# Designing a minibinder against a Variovorax DUF2789 protein

A leucine sits on one helix of this target among charged neighbors, with an aspartate next in sequence and two arginines on the following turns. It offers a nonpolar surface in a strongly polar setting, and a binder has to accommodate both. The target is a DUF2789 domain-containing protein from Variovorax sp. CF079, and the binder is a helical minibinder of 87 residues.

All structures and binding outcomes here are computational predictions, computed in silico rather than measured.

Target sequence: MAELETEFHYNGHDVAITLVEREGAWHWSYVMDATSRFELQQPGLPSSEMAHLDAIRDARSMENPSMDLTDHSLPNLFRQLGLPSTQPEIDSFISRHRPLRGEIELADAPFWTPGQAQFLREEIGEDADWAEMVDQLNALLRA

Starting binder sequence: DDDDEEIEKKIDAARAYFNTIQKYEDAYLEGGGFDPEYYKELIEQFGKIVYSLILEADDKEFSDFDFIDEFLDPLDKLLEFYYKLRQ

A model of the two together, with the target as the first chain:
Amino acid sequence: MAELETEFHYNGHDVAITLVEREGAWHWSYVMDATSRFELQQPGLPSSEMAHLDAIRDARSMENPSMDLTDHSLPNLFRQLGLPSTQPEIDSFISRHRPLRGEIELADAPFWTPGQAQFLREEIGEDADWAEMVDQLNALLRA
Amino acid sequence: DDDDEEIEKKIDAARAYFNTIQKYEDAYLEGGGFDPEYYKELIEQFGKIVYSLILEADDKEFSDFDFIDEFLDPLDKLLEFYYKLRQ
């Protein structure tokens, strides 16, 4: 198993990329600003260069989602969390994990990875647009 | 400047590979033949060129990302057929 680690700096963000070769294909994951972790949701790519590019493409889409439109939305929140993000998949996630007990903070729920939990803690306090979507997710999980 | 000319050549080459990949995928979906080694090589060469451009941009500031938008933003859709082959 081959593994490569690299970094790039993009528009004020530090992106730490990890590339792993598995079964003859390259998979990426990255951590943005030491907080948000994302990973390839598709089959592996044919080269380390392509995996690098796709990771960078994904990281850029997180920074500049308005290239074609997109508001902060629940599907985009799920994508940023590295989760399946179609509406049926979101509904399944919520159904599987609700009800979240009232005394447990959303970011402390046991079903998050450490990177997901970190993202939720930071974005609730720092980005009003994401805070609104996180509040919506919080409400759905407690219904 | 020789560096600027080299960058432009890489952009032109990347465009050629991007268009070739997209046309190849479209032709296959319309019933054309498919050569997996040729397809894989196109993707690999495209990746090498665009990654080289990314490294140049990182050295010079990201404000010159017009080619990045051209190649990276549609990359997931461009590779849609490749992903299906791997499933």

The leucine is target L53, and its charged neighbors are D54, R57 and R60. In the starting model, V50 and Y51 of the binder's second helix and L72 and L75 of its third gather around it. Binder D69 and D73 form salt bridges with target R60, while binder L79, Y82 and Y83 lie along the target loop from Q42 to P46.

Substitutions are always in the binder. Each mutant is compared with the parent sequence, meaning the best design up to that point.

## D76Q

D76Q leaves the ranking essentially unchanged. Binder D76, in the third helix, rests against target R57 but also lies near the like charge of target D54. Glutamine removes that repulsion and still touches R57. It also gives up a negative charge beside an arginine, so the two effects may cancel.

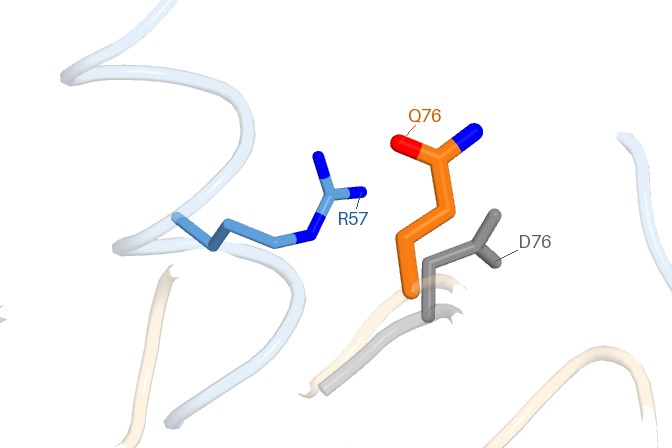
D76Q beside target R57, with the old binder superposed on the new pose, the old side chain in gray, the new one in orange and the target in blue. Dashes in these pictures mark polar contacts in a single prediction; some don't hold up in repeat predictions, and the text doesn't count them.

## E44Y/K48H/V50I

E44Y/K48H/V50I ranks worse. All three positions are in the second helix. Binder E44 only grazes target P46 and S47, whereas tyrosine rests on S47. H48 keeps the lysine's contact with target E49 and adds a hydrogen bond, and I50 meets target L53 as valine does. The contacts do not explain the decline, although replacing a positive charge beside E49 could contribute.

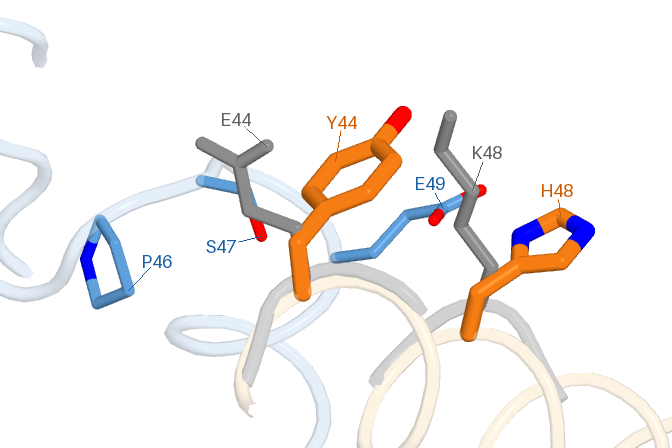
E44Y and K48H with target P46, S47 and E49.

## L72M/L75P

Predicted affinity falls sharply with L72M/L75P, and the model no longer places the binder reliably. In the parent sequence both leucines lie against target L53 and R57, and L75 also reaches D54. Proline lacks the backbone NH that a helix needs for hydrogen bonding, making it the likelier culprit, but the methionine's effect cannot be separated out.

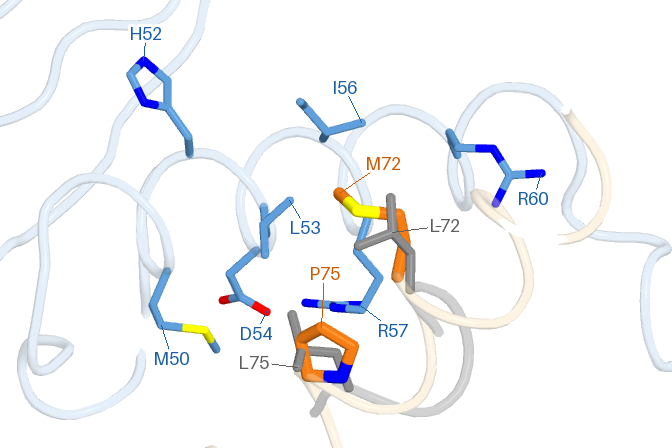
L72M/L75P superposed on the parent's pose, with target residues including L53, D54 and R57.

## D69A/R86Y/Q87W

D69A/R86Y/Q87W is predicted to be tolerated, with no clear gain or loss. Alanine gives up the salt bridge from binder D69 to target R60. At the binder's C-terminus, Y86 loses the arginine's contact with target P43, while W87 settles on that proline, which glutamine hardly reaches. The D69 salt bridge seems dispensable in this setting, perhaps because binder D73 also pairs with R60.

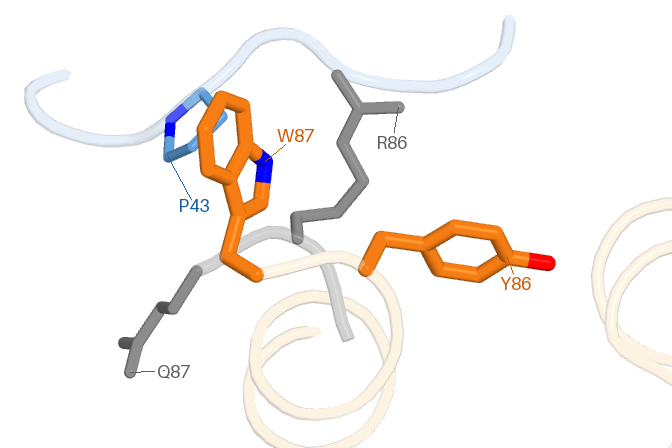
R86Y and Q87W near target P43, with the old binder superposed on the new pose.

## L72F/Y82H

L72F/Y82H is computed to be strongly unfavorable and yields no dependable complex. Phenylalanine puts a wide, rigid ring where binder L72 fits against target L53 and R57. Histidine shortens binder Y82, which covers target L45 and P46 and hydrogen-bonds to the backbone of G44. Two parts of the interface change at once, and either could be responsible.

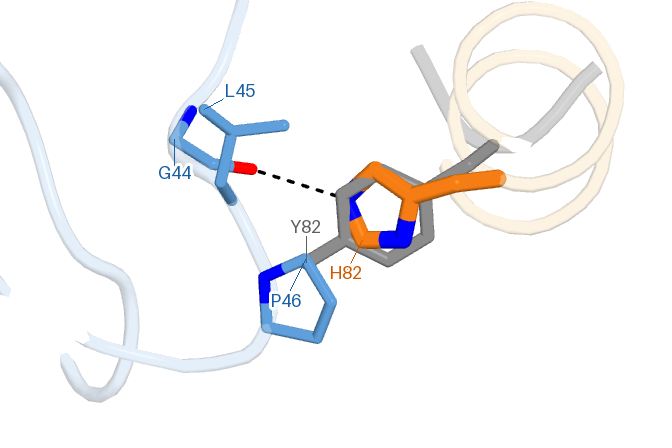
Y82H beside target G44, L45 and P46.

## V50A

V50A ranks about level with the parent sequence. Alanine still touches target L53 from the second helix, so valine's extra methyl groups appear to add little. Touching a central target residue does not necessarily make a position sensitive.

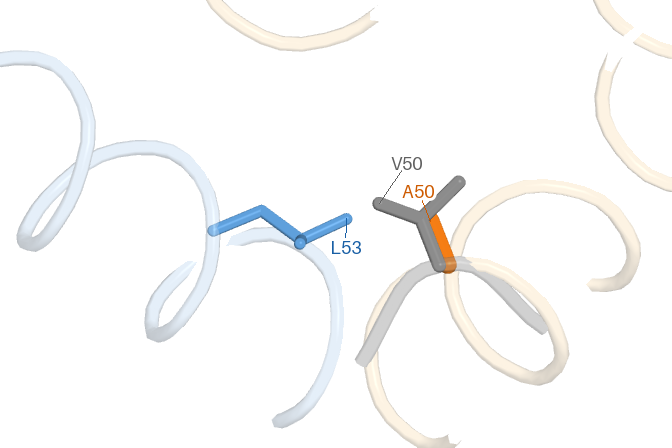
V50A against target L53, with the old binder superposed on the new pose.

## F65W

The calculation is indifferent to F65W. Binder F65, in the loop before the third helix, has no persistent contact with the target, while the larger tryptophan reaches target F8 and Y10. Aromatic packing can be valuable, but this peripheral addition brings no evident predicted benefit.

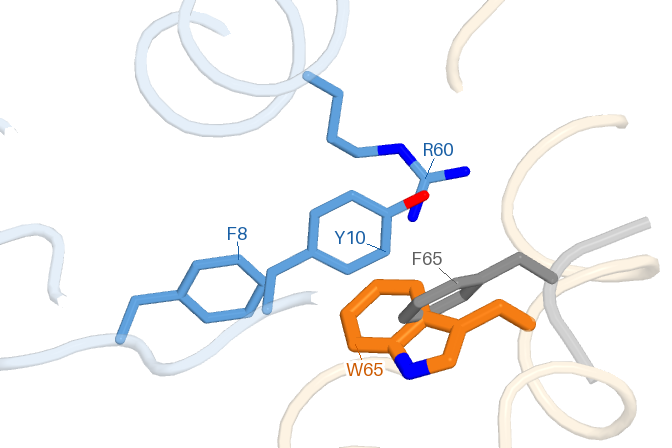
F65W with target F8, Y10 and R60.

## E44Y/F65I/D73E

E44Y/F65I/D73E is disfavored by the calculation. Y44 again rests on target S47, and I65, like the phenylalanine, makes no lasting contact. Glutamate at binder position 73 keeps the charge of aspartate but loses the salt bridge to target R60. That loss is a plausible cause, though E44Y has now appeared in two mutants that rank worse and may share the blame.

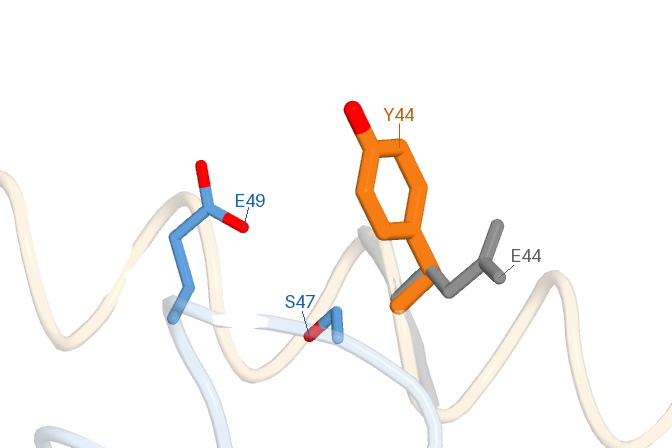
E44Y near target S47 and E49, with the old binder superposed on the new pose.

## L72A/L75W

L72A/L75W is predicted to be severely damaging, leaving the binder's placement uncertain. Alanine removes most of a side chain that covers target L53 and R57, while tryptophan adds considerable bulk beside L53 and D54. A gap next to a bulge probably fits this helix face poorly, even though both new residues are hydrophobic.

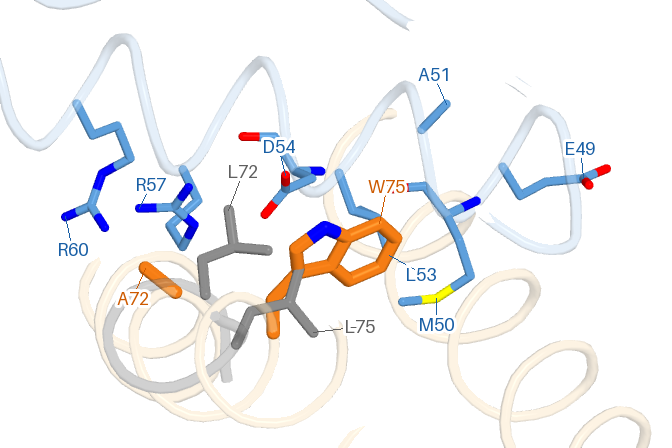
L72A/L75W superposed on the parent's pose, with target residues including M50, L53, D54 and R57.

## E44K/L75N/E80R

Predicted affinity rises with E44K/L75N/E80R, which becomes the parent sequence. Binder K44 packs against target P46 and S47, which the glutamate only brushes. N75 stays against target L53, no longer packs on D54 and R57, and hydrogen-bonds to the backbone of M50. Where binder E80 has no steady partner, R80 forms a salt bridge with target E123.

The binder also shifts. On its first helix, D26 gains hydrogen bonds to target T113 and the backbone of G115, and L29 meets target P114, while binder Y83 leaves target Q42. A small polar side chain reaching the target backbone and a positive charge facing a glutamate both make chemical sense, but no single substitution can take the credit.

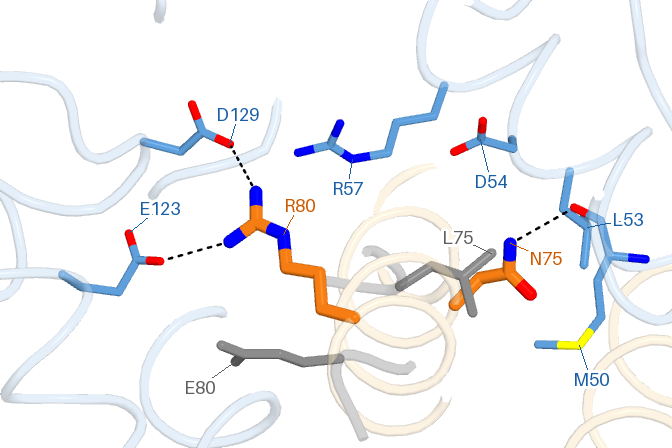
L75N and E80R with target residues including M50, L53 and E123, the old binder superposed on the new pose.

## D73E

D73E, now on its own, ranks far worse. In the new parent sequence, binder D73 forms a salt bridge with target R57, hydrogen-bonds to target H72, touches W130 and makes a backbone hydrogen bond with Q80. Glutamate holds none of these steadily. The pose moves, and binder D69 loses its packing against target R60.

The charge is the same and the side chain is just one methylene longer. Both mutants carrying E73 lose the contacts at this position, which suggests that the carboxylate must sit at aspartate's distance from the backbone.

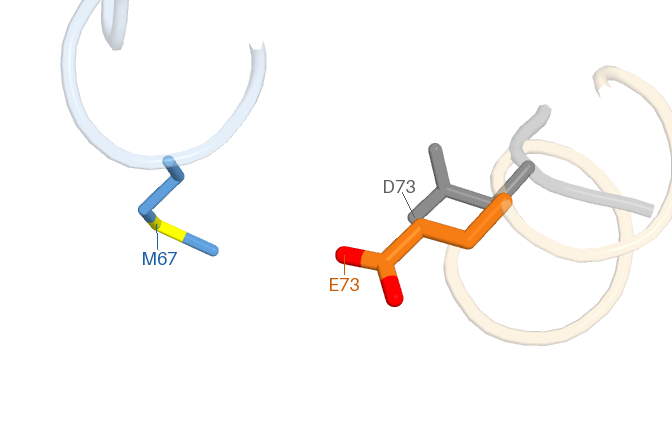
D73E with target M67, the old binder superposed on the new pose.

## D69H/K77S/L79A

D69H/K77S/L79A is heavily disfavored by the calculation, and no convincing pose emerges. The substitutions are spread along the third helix. Histidine removes the acid paired with target R60, serine shortens a lysine lying on target Q80 and F119, and alanine trims a leucine that contacts target L45, P46, M50 and D54. Since D69A was tolerated in an earlier combination, lost packing is an attractive explanation, though the pose has changed since then.

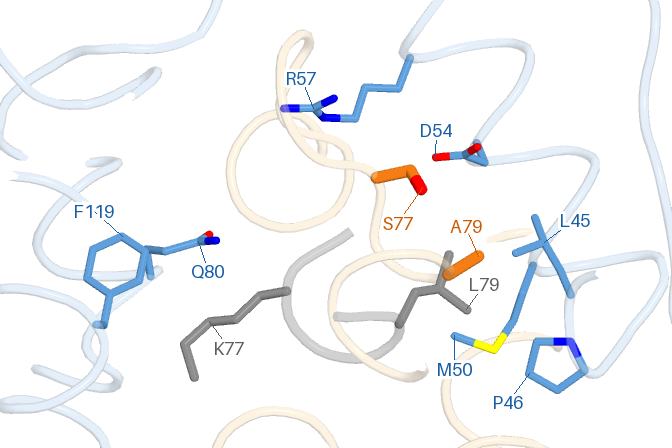
K77S and L79A superposed on the parent's pose, with target residues including L45, M50, Q80 and F119.

## D69Q/L72E/P74N

Predicted affinity drops steeply for D69Q/L72E/P74N, which has no reliable docked arrangement. Q69 cannot form a salt bridge with target R60, and N74 replaces a proline that scarcely reaches target Q80. E72 puts a charge where leucine packs against target L53, I56 and R57. Even with an arginine nearby, desolvating a carboxylate against those nonpolar side chains is likely to be costly.

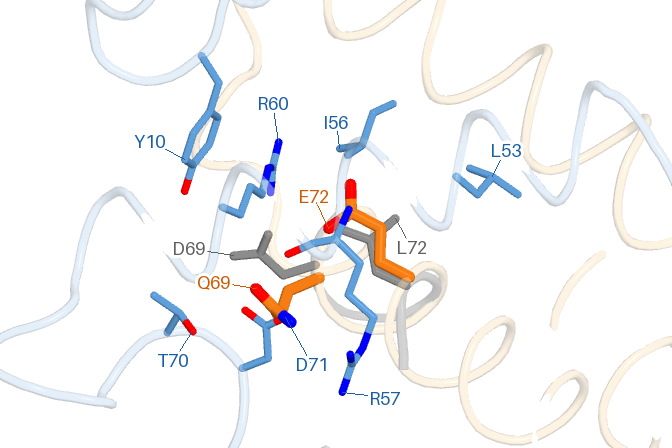
D69Q and L72E superposed on the parent's pose, with target residues including L53, I56, R57 and R60.

## K84P

K84P is computed to be very unfavorable. Binder K84, near the end of the third helix, forms a salt bridge with target E122, whereas proline only skims Q118 and E122. The binder repositions, so its D26 loses the hydrogen bonds to target T113 and G115 and its L29 leaves target P114. New contacts from binder Y28 to target P114 and G115, and from binder L29 to target L81, do not compensate. Both the missing charge and a distorted helix may matter.

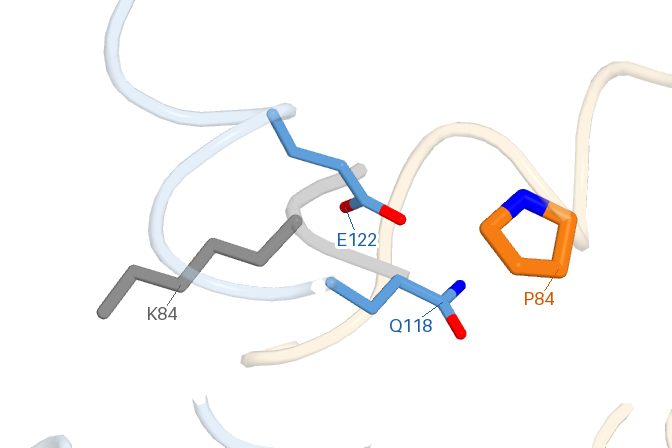
K84P near target Q118 and E122, with the old binder superposed on the new pose.

## Y51M/L72F/D76P

Y51M/L72F/D76P ranks far below the parent sequence, with no trustworthy pose. Methionine cannot reproduce the hydrogen bond from binder Y51 to target H52, and phenylalanine again enlarges the side chain facing target L53 and I56. Proline interrupts the third helix and removes the salt bridge that binder D76 now makes with target R57. Any of these could be disruptive.

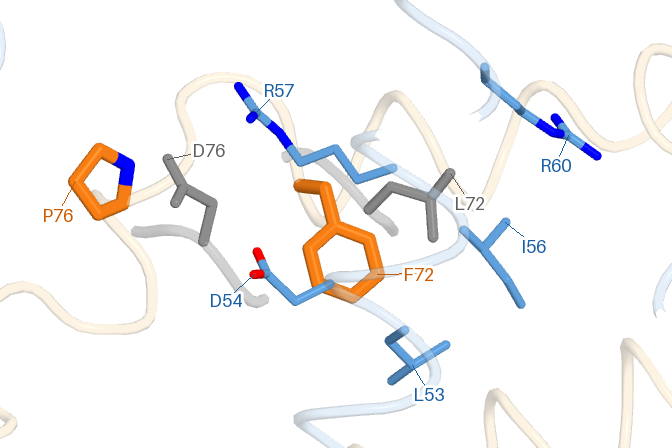
L72F and D76P superposed on the parent's pose, with target L53, D54, I56, R57 and R60.

## Y17Q/D69E

Y17Q/D69E is predicted to be advantageous, and both substitutions are carried forward. Position 17, in the first helix, has no steady target contact with either side chain. Binder D69 pairs with target R60 but also sits close to the negative target D71. E69 packs against R60 without that repulsion, although its own salt bridge is not evident in this model. Meanwhile, binder L72 gains contact with R60 and binder D73 forms a salt bridge to it.

The longer acid may let this region settle more comfortably around the arginine. An indirect contribution from Y17Q remains possible.

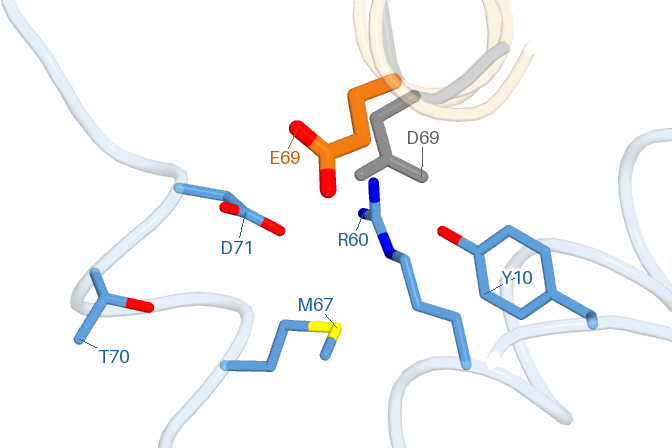
D69E with target residues including R60 and D71.

## G47A/D76R/L79I

G47A/D76R/L79I is predicted to be highly damaging, and the model cannot settle on a complex. Alanine adds a methyl group in the second helix, where glycine lies just within reach of target E49, M50 and L53. R76 replaces the acid paired with target R57 by a like charge. I79 changes the branching of the side chain facing target L45 and M50. Repulsion and crowding are both reasonable suspects.

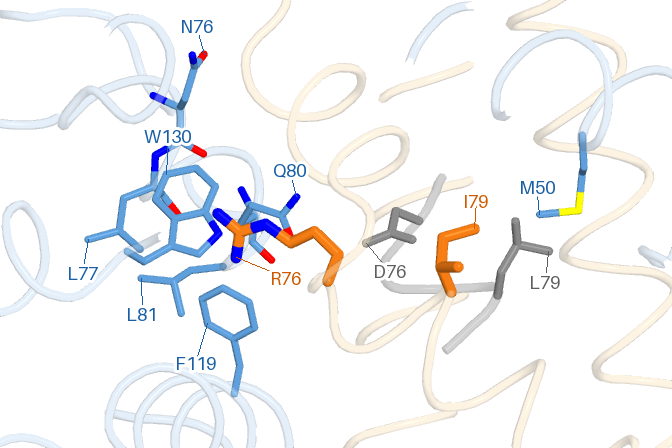
D76R and L79I superposed on the parent's pose, with target residues including M50, Q80, F119 and W130.

## L79I

L79I alone is favored by the calculation and joins the parent sequence. Isoleucine keeps the leucine's contacts with target L45 and D54 but gives up those with P46 and M50. Its shape may suit the space better, though the contacts alone do not explain the gain. This result also points to G47A, D76R or their combination with I79 as the source of the preceding loss.

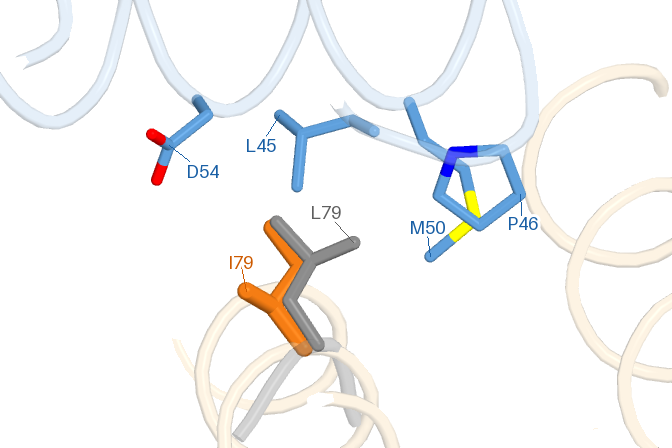
L79I with target L45, P46, M50 and D54.

## E61I/E70Y

E61I/E70Y ranks much worse and lacks a credible pose. Binder E61, in a loop, has no regular target partner, and binder E70, in the third helix, only grazes target R79. The contacts offer little explanation. Exchanging two acids for bulky uncharged residues could affect the binder's own structure or its overall electrostatics.

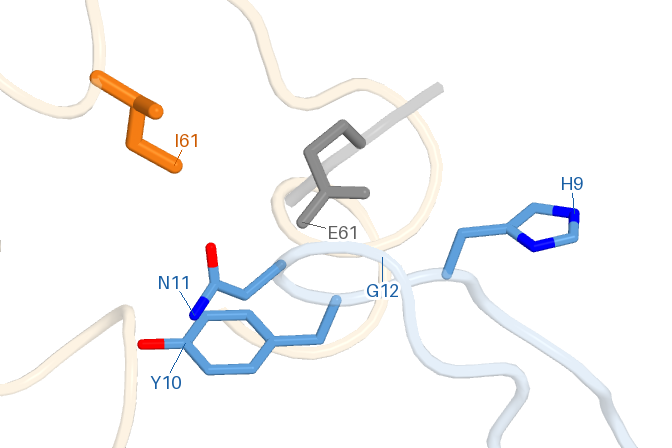
E61I superposed on the parent's pose, near target H9, Y10, N11 and G12.

## The resulting design

The best design carries Y17Q/E44K/D69E/L75N/L79I/E80R. It ranks far better than the starting binder, and its interface is predicted with confidence.

Final binder sequence: DDDDEEIEKKIDAARAQFNTIQKYEDAYLEGGGFDPEYYKELIKQFGKIVYSLILEADDKEFSDFDFIEEFLDPNDKLIRFYYKLRQ

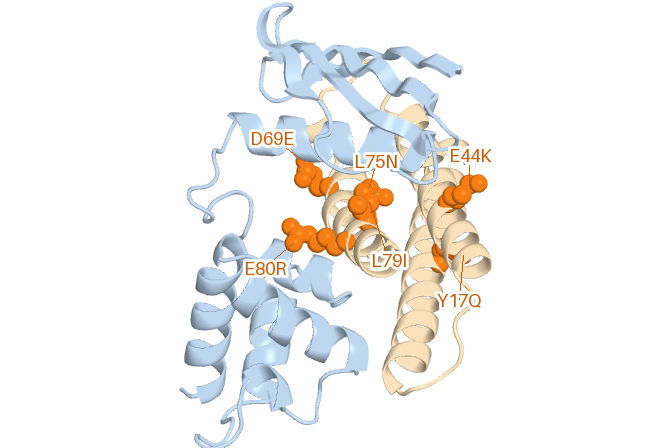
The whole final complex, with the target in pale blue, the binder in pale orange and the side chains that differ from the start as orange spheres.

## What the predictions favor against this target

The third helix carries most of the modelled interface. At its center, the predictions favor keeping binder L72 against target L53, I56, R57 and R60. Every mutant that replaces it fares much worse, though each also has other substitutions. Nearby, binder N75 supplies a hydrogen bond to the backbone of target M50, and isoleucine is preferred to leucine at binder position 79, against target L45 and D54.

Around this packing, the favored charges complement the target. In the final model, binder E69, D73 and D76 form salt bridges with the target's R57 and R60 patch. Position 73 specifically favors aspartate over glutamate, while neutral residues at 69 and 76 are tolerated in the starting design. Further along, binder R80 pairs with target E123 and D127, and binder K84 with target E122.

Binder I43, K44, Y82 and Y83 cover the target stretch from Q42 to M50, binder Y51 lies on target E49 and H52, and binder D26 and L29 meet the region around target P114. None of these is tested alone.

The calculations argue against new prolines in the third helix and against lengthening D73. With less certainty, they also discourage bulk at binder position 75, a positive charge at 76, and replacing the acids at 61 and 70 together. Extra aromatic contact at the rim brings no clear predicted gain.